Interviewer: The target is a DoxX family protein.

Target sequence: MKDVGLLIARLIAGSLVAGHGAQKLFGWFEGPGWEKWTGMTESMMGMRPGRFWGGMQAVGEFGGGVLAALGLMNPIGPIAIVGTMLAASYKGHWGKPIWASKGGAELSVSFLATAVVVGSQSPGRYSLDSLLGVRLPRWLTAVTVLGTVALLAETVRPTLTPRLFPAPEAPEPVQPPEQ

Starting binder: MNIYEVIVEFIIKQYKDGKLNDEQYDNMMKNAYTIAKRYSKKYGDVDFDDNPDLLELLEADLLDEVDQFDQMQV

The predicted pose of the binder on its target:
């Protein structure tokens, strides 16, 4: 019953990843919400502009999770999950032991593995793609992959975003008490 | 102390307490002015030496932000 197993995997992983997106976008489930998350993206992960990078992460998780859970427009959802989980592993959890209890990437890597499995095959007969007869054109899949790779490359080695969104010049630093 | 100075001391303390790794510390220090701008919208231009209740609130907000980041699994 591989179609039932695929349905269960998509529903669980997709809805949990979407939940993480909702934490970032809407503050659901005691999450930070948009303002705090985009600020943390800049301050904690050094990703500038925080609204762009934090927004791409949050929207990718929410949208990717919902699409994966529904089995809709496959494999856009799984590709977005792979991209966001790689970004989270590199910028959020890098340099820590792998275990979630130690702040590591254990959960991100687990979602990434599940998304690779889901995205590399048909969404199964219990998917909205199957019910609605949706077949995503291959060029759209290719564009989605290339766009995701480009965003990840910019995450690893920023070249374009510093040119388009230069950091504002800081005012004179506040003088320390002892100068 | 102004808000920028409070934030810088907060970052140093979190690093010494082991709540920030080297990369997080470096990122937060480089962005301390941006963090100060973000919190200035809430607290304004305040001398925190003269306003210990506001200092306590700011430090609680900053700690909550670091703790939420630590708790986020993705």
């Amino acid at each position: 019953m591989k179609d039932v197993g695929l349905l269960i995997a998509r529903l669980i992983a997709g809805s949990l990843v979407a939940g993480h997106g909702a934490q970032k976008l809407f503050g659901w489930f005691e999450g930070p919400g948009w303002e705090k998350w985009t600020g943390m993206t800049e301050s904690m992960m050094g990703m500038r502009p925080g609204r762009f990078w934090g927004g791409m992460q949050a929207v990718g998780e929410f949208g990717g999770g919902v699409l994966a859970a529904l089995g809709l427009m496959n494999p856009i959802g799984p590709i977005a999950i792979v991209g966001t989980m790689l970004a989270a592993s590199y910028k959020g959890h890098w340099g820590k032991p792998i275990w979630a209890s130690k702040g590591g990437a254990e959960l991100s890597v687990s979602f990434l593995a599940t998304a690779v499995v889901v995205g590399s095959q048909s969404p199964g007969r219990y998917s909205l793609d199957s019910l609605l007869g949706v077949r995503l054109p291959r060029w759209l899949t290719a564009v989605t992959v290339l766009g995701t790779v480009a965003l990840l490359a910019e995450t690893v080695r920023p070249t374009l975003t510093p040119r388009l969104f230069p950091a504002p010049e800081a005012p004179e630093p506040v003088q320390p008490p002892e100068q | 102390m102004n808000i920028y100075e409070v934030i810088v001391e907060f970052i140093i303390k979190q690093y010494k307490d082991g709540k920030l790794n080297d990369e997080q510390y470096d990122n937060m220090m480089k962005n301390a002015y941006t963090i100060a701008k973000r919190y200035s919208k809430k607290y304004g231009d305040v001398d925190f030496d003269d306003n210990p209740d506001l200092l306590e609130l700011l430090e609680a907000d900053l700690l909550d932000e670091v703790d939420q980041f630590d708790q986020m699994q993705v």

Designer: All structures and outcomes here are computed, with each effect inferred by comparing predicted interfaces rather than measured.

Interviewer: The first round changes the binder's E to K at position 5. True or false: predicted binding is weaker than for the template, our best design so far.

Designer: False; it is roughly equal, so the template stays. Neither side chain at this first-helix position keeps contact with the target, which probably explains why reversing the charge is tolerated.

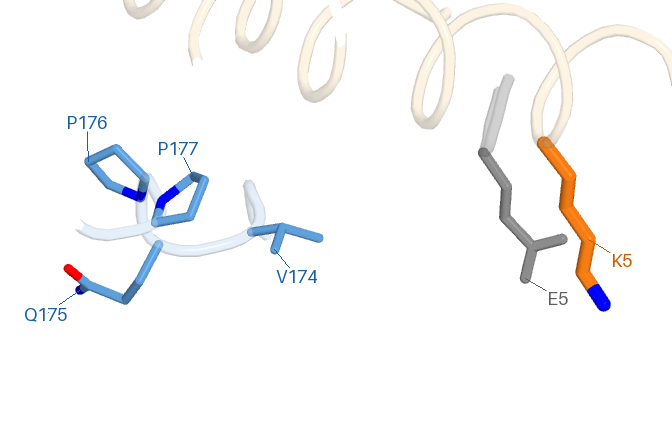
E to K at binder position 5 near target V174 to P177, with the old side chain gray, the new one orange and target residues blue. Only one of the repeated predictions is pictured each time, with dashes for its possible hydrogen bonds; the description keeps to bonds found in a majority of the models.

Interviewer: Does V to Y at position 74 weaken or strengthen the predicted grip?

Designer: It weakens it, so V stays. At the binder's tip, V74 nestles against target H20, M85, L107, S108 and F111. With tyrosine, no reliable binding arrangement emerges. I infer that this largely hydrophobic pocket suits a compact, nonpolar side chain.

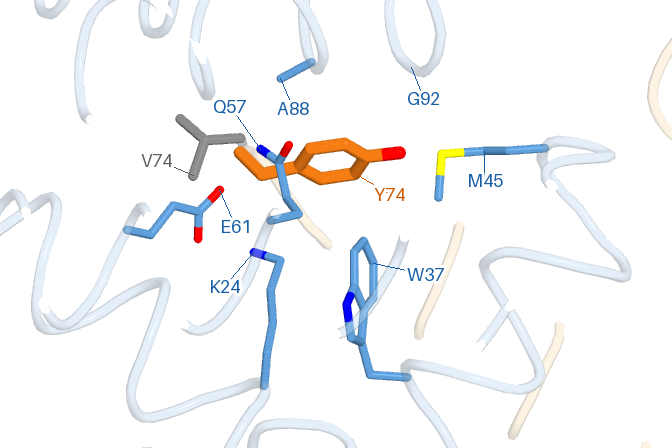
V to Y at binder position 74, with target K24, W37, E61 and A88.

Interviewer: After N to D at position 27, E to S at 65, F to I at 69 and M to F at 72, how well should it bind?

Designer: Probably far less well, and we keep none of them. In the template, N27 hydrogen-bonds to the backbone of target M44, E65 and F69 lie against the target's methionine patch around M40, and M72 meets target K24, P32 and W37. The variant's placement is uncertain, and no single change can be blamed.

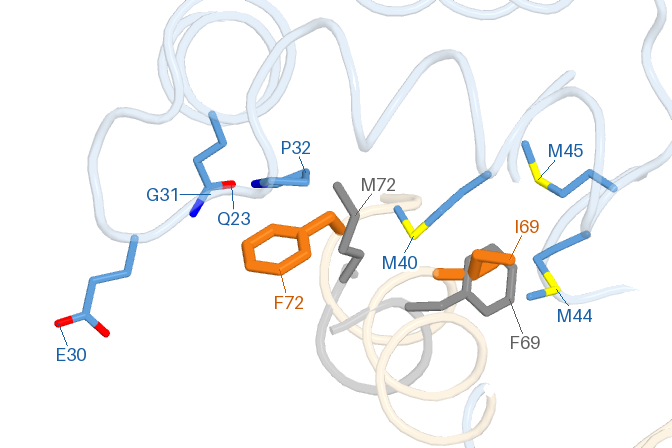
M to F at binder position 72 and F to I at 69, with target P32, M40, M44 and M45.

Interviewer: Is T to V at position 34 a predicted improvement or a regression?

Designer: Neither; it performs on par and is not adopted. In the second helix, T34 only grazes target E42 and R48. The similarly sized valine rests against E42, and binder V66 picks up target M44, apparently to little effect.

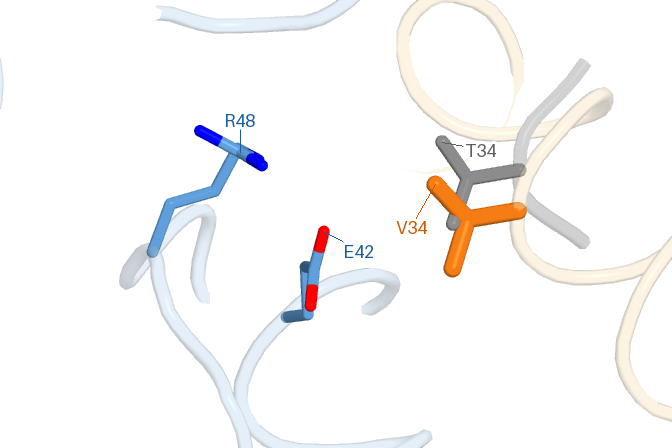
T to V at binder position 34, with target E42 and R48.

Interviewer: True or false: N to S at position 31 is expected to loosen binding.

Designer: False; predicted binding is tighter, and this becomes the template. The smaller serine keeps asparagine's contact with target S43 but gives up its hydrogen bond to the E42 backbone. Binder N27 also loses its bond to target M44, while binder M29 gains target P173 and binder E65 gains target K36. The second helix may settle more comfortably, though the contacts alone don't explain the gain.

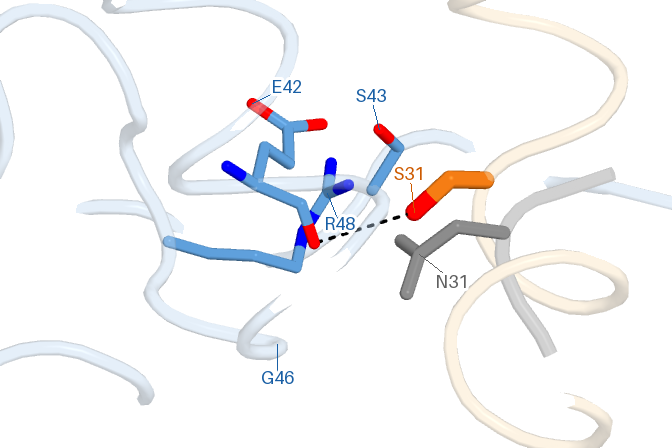
N to S at binder position 31, with target E42, S43, G46 and R48.

Interviewer: Take Y to A at position 15, L to R at 20, R to Q at 38 and Q to L at 73. Is the modelled grip weaker or stronger?

Designer: Far weaker, so the template stands. There, Y15 and L20 hold the target's tail through backbone hydrogen bonds at Q179, R38 skims the target helix around G39, and Q73 contacts target H93 and L107. Alanine removes a ring that rests on target P177, but the variant has no dependable placement to show which change matters.

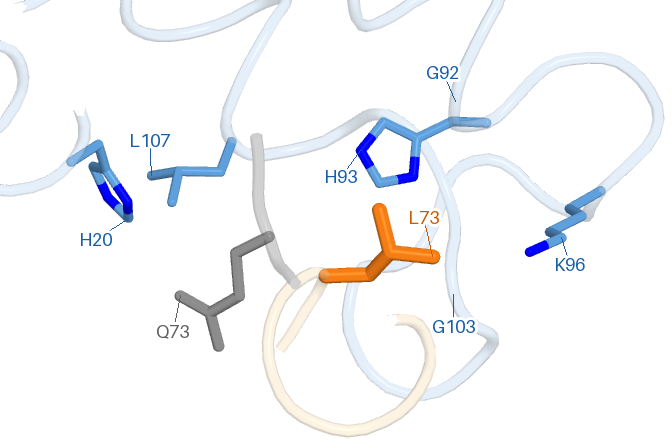
Q to L at binder position 73, overlaid on the template's pose, with target H20, H93 and L107.

Interviewer: How should it bind after L to Y at position 20, T to I at 34, E to K at 65 and F to L at 69?

Designer: Probably much less well, so all are dropped. The template's E65 lies against target K36 and M40, and its F69 covers target M40, M44 and M45. Lysine could repel K36, and leucine offers the methionines less surface than a ring. Both are guesses, since the complex is unresolved and positions 20 and 34 change too.

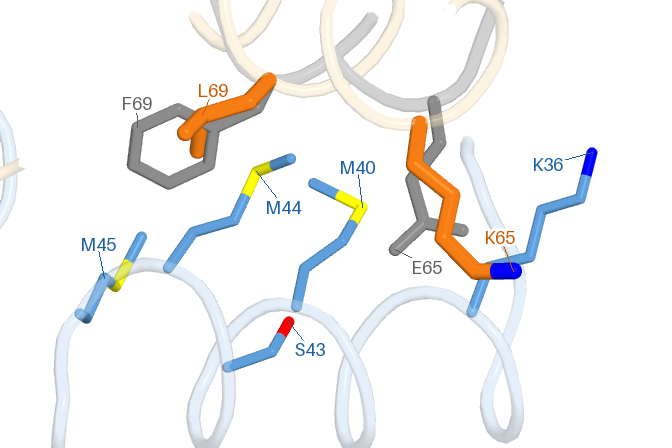
F to L at binder position 69 and E to K at 65, with target K36, M40, M44 and M45.

Interviewer: Now I to M at position 12, Y to K at 15, K to F at 16 and V to Q at 74. Predicted improvement or regression?

Designer: A large regression, also set aside. The template's I12, Y15 and K16 line the target's tail at V174, P177 and Q179, while its V74 occupies the pocket. Polar glutamine may suit that pocket poorly, but both regions change at once and no trustworthy arrangement results.

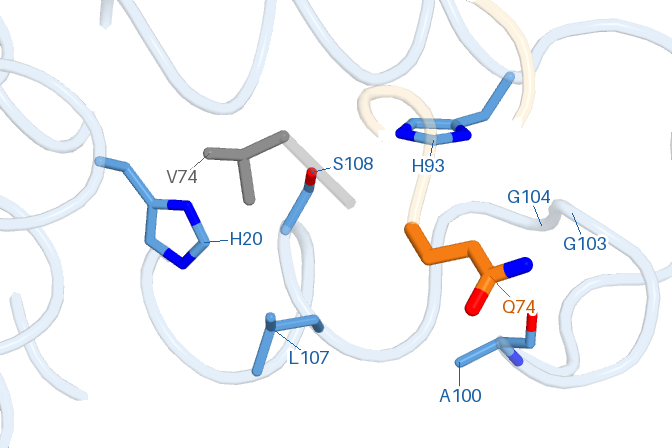
V to Q at binder position 74, overlaid on the template's pose, with target H20, L107 and S108.

Interviewer: True or false: N to R at position 2 lowers predicted affinity.

Designer: False; it is about the same, and the template is unchanged. This loop position makes no lasting target contact with either residue, so the added charge presumably finds no partner.

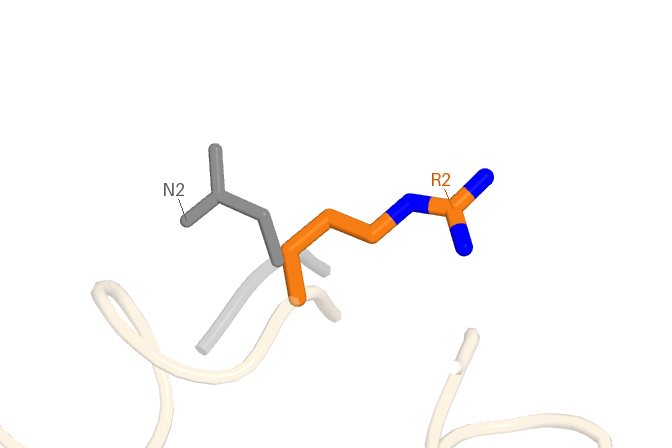
N to R at binder position 2, with no target residue near enough to draw.

Interviewer: Does M to F at position 72, alone, weaken or strengthen the computed grip?

Designer: It weakens it greatly, so M stays. Methionine fits against target K24, P32 and W37. Phenylalanine touches G31 and P32 and makes a backbone hydrogen bond with K24, but loses W37. Binder Q68 loses target E30 and P32, and binder Y4 loses target P171. New contacts, including a salt bridge from binder D70 to target K96, don't compensate. The rigid ring seems to displace its neighbours where a flexible chain fits.

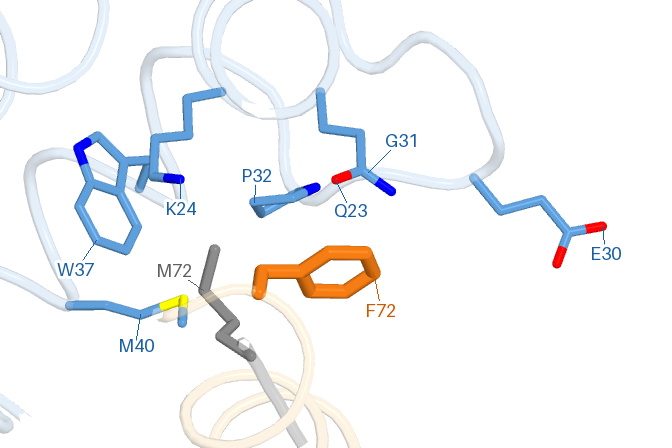
M to F at binder position 72, with target K24, G31, P32 and W37.

Interviewer: After N to R at position 2, M to Q at 28, L to A at 57 and Q to P at 73, how well should it bind?

Designer: Probably better, and all four enter the template. Positions 2 and 57 stay clear of the target, and Q28 only brushes target S43 and M44, which M28 engaged. P73 keeps the backbone hydrogen bond with target H93 and the L107 contact, and adds H20. Binder N27 and V74 gain backbone bonds with target R48 and K24 respectively, while binder D64 loses its salt bridge to target K36. Proline may stiffen the tip helpfully, but its effect isn't isolated.

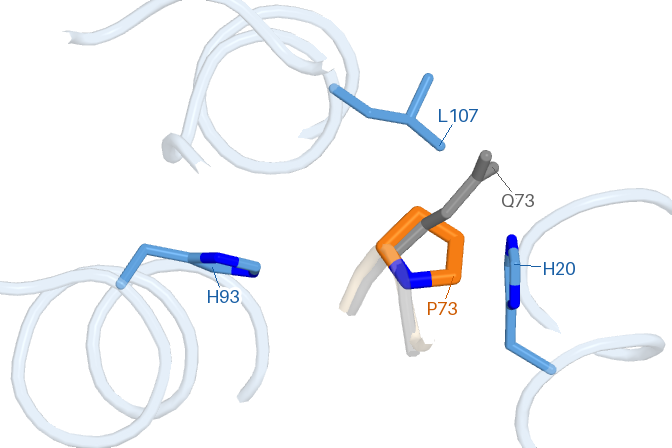
Q to P at binder position 73, with target H20, H93 and L107.

Interviewer: For predicted binding, is Y to L at position 25 an improvement or a regression?

Designer: A regression, so Y stays. From the second helix, tyrosine lies against target P176 and P177, whereas leucine makes no stable contact. Aromatic faces stack well on prolines, which likely explains the loss.

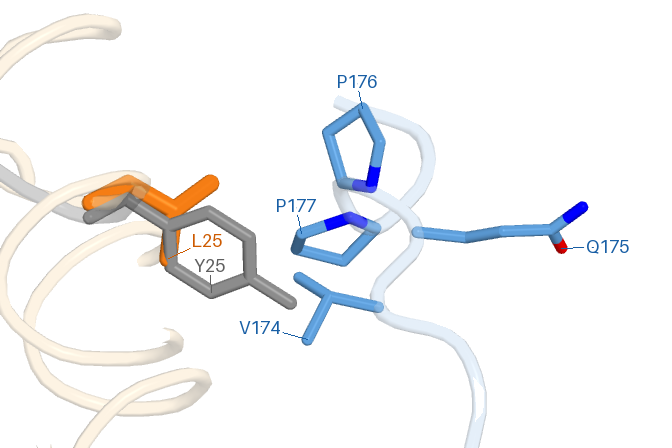
Y to L at binder position 25, with target V174 to P177.

Interviewer: True or false: N to E at position 51 is predicted to bind less tightly.

Designer: False; binding is roughly equal, and we keep N. Neither residue in this loop engages the target, so the new charge seems immaterial.

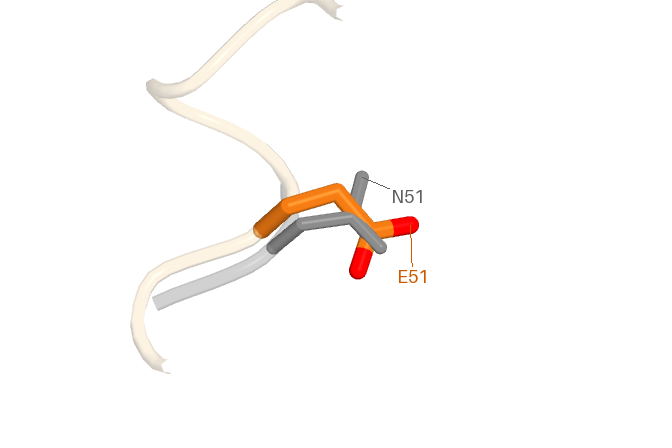
N to E at binder position 51, with no target residue within drawing range.

Interviewer: Together, do Y to L at position 25, D to Q at 26, R to K at 38 and E to W at 65 weaken or strengthen the expected grip?

Designer: They weaken it sharply and are discarded. L25 again loses the target's prolines, position 26 stays out of contact, and K38 loses arginine's faint contacts. W65 adds target G39 and M44 to K36 and M40, but binder Q68 loses its hydrogen bond to K36. Leucine already hurts alone; the others' shares are unknown.

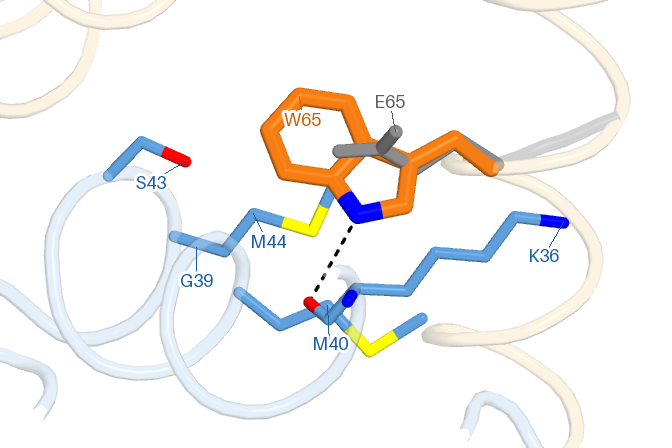
E to W at binder position 65, with target K36, G39, M40 and M44.

Interviewer: After Y to W at position 25, how well should it bind?

Designer: Probably about as well, so the template holds. Tryptophan keeps target P176 and P177 and adds Q175, while binder Q28 gains a hydrogen bond to the backbone of target S43. This supports an aromatic preference, with no evident reward for extra size.

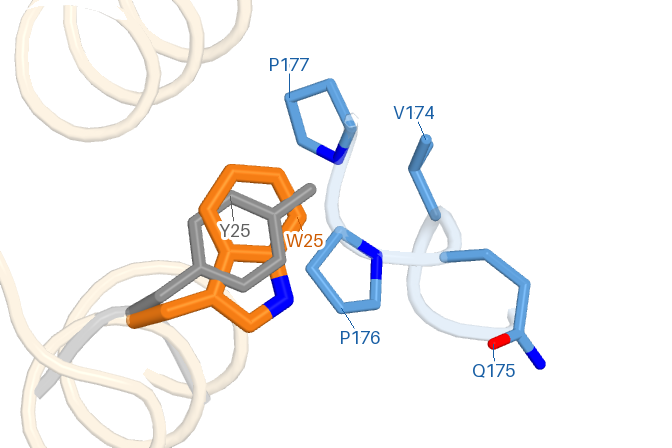
Y to W at binder position 25, with target Q175, P176 and P177.

Interviewer: Consider Y to F at position 4, D to E at 22, D to N at 26 and E to L at 65. Predicted improvement or regression?

Designer: A large regression, so none is kept. F4 sits more firmly on target P171, E22 and N26 newly graze target P176, and L65 adds target M44 to K36 and M40. These added contacts don't explain the drop. Removing the negative charge beside K36 might contribute, but that isn't tested alone.

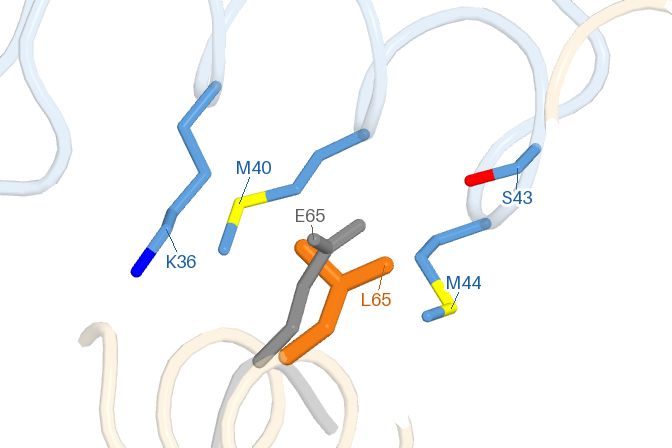
E to L at binder position 65, with target K36, M40 and M44.

Interviewer: True or false: R to E at position 38 weakens predicted binding.

Designer: True, and by a wide margin, so R stays. Arginine only skims target E35, K36 and G39, but glutamate puts a negative charge close to E35. Repulsion is the likely cost, so even a light contact can constrain charge.

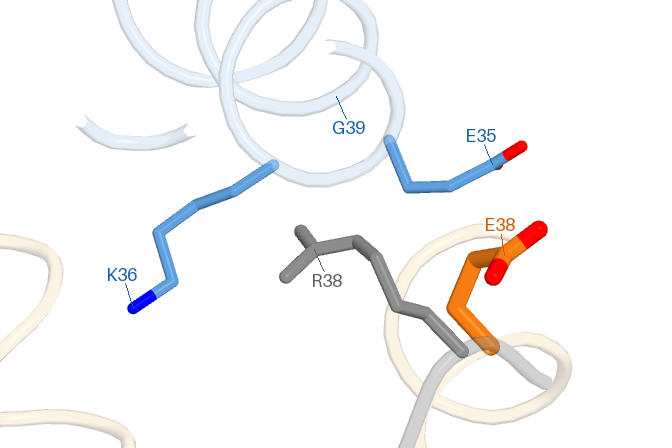
R to E at binder position 38, with target E35, K36 and G39.

Interviewer: Which design is best overall?

Designer: The current template, with N to R at position 2, M to Q at 28, N to S at 31, L to A at 57 and Q to P at 73. Its interface is confidently modelled, and it is predicted to bind far better than the start.

Final binder: MRIYEVIVEFIIKQYKDGKLNDEQYDNQMKSAYTIAKRYSKKYGDVDFDDNPDLLEALEADLLDEVDQFDQMPV

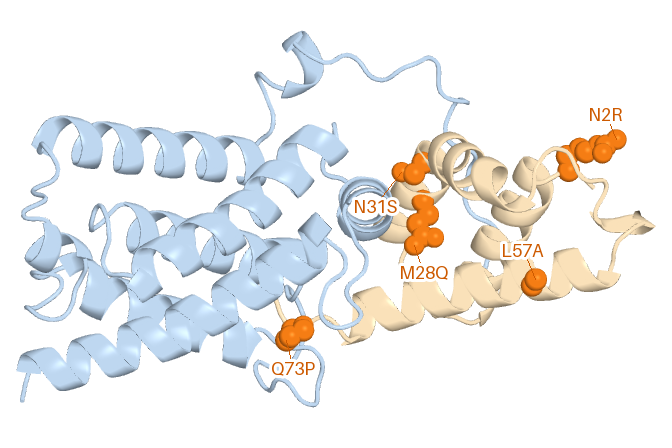
The whole final complex, with the target pale blue, the binder pale orange and side chains that differ from the start as orange spheres.

Interviewer: What does this target want from a binder?

Designer: The predictions favor compact, nonpolar V74 in the pocket by target L107 and F111, flexible M72 against target W37, an aromatic at binder position 25 on the target's tail prolines, and small S31 by target S43, where it now also hydrogen-bonds to R48.

With less direct evidence, they favor keeping binder P73 by target H20 and H93, F69 on the methionine patch, E65 and Q68 by target K36, and Y15 along the tail. Every variant replacing E65 fares far worse, though always alongside other changes.

They argue against tyrosine at binder position 74, phenylalanine at 72, leucine at 25 and a negative charge at 38. Positions 2, 5 and 51 tolerate the charges tried, and extra contacts alone don't ensure tighter predicted binding.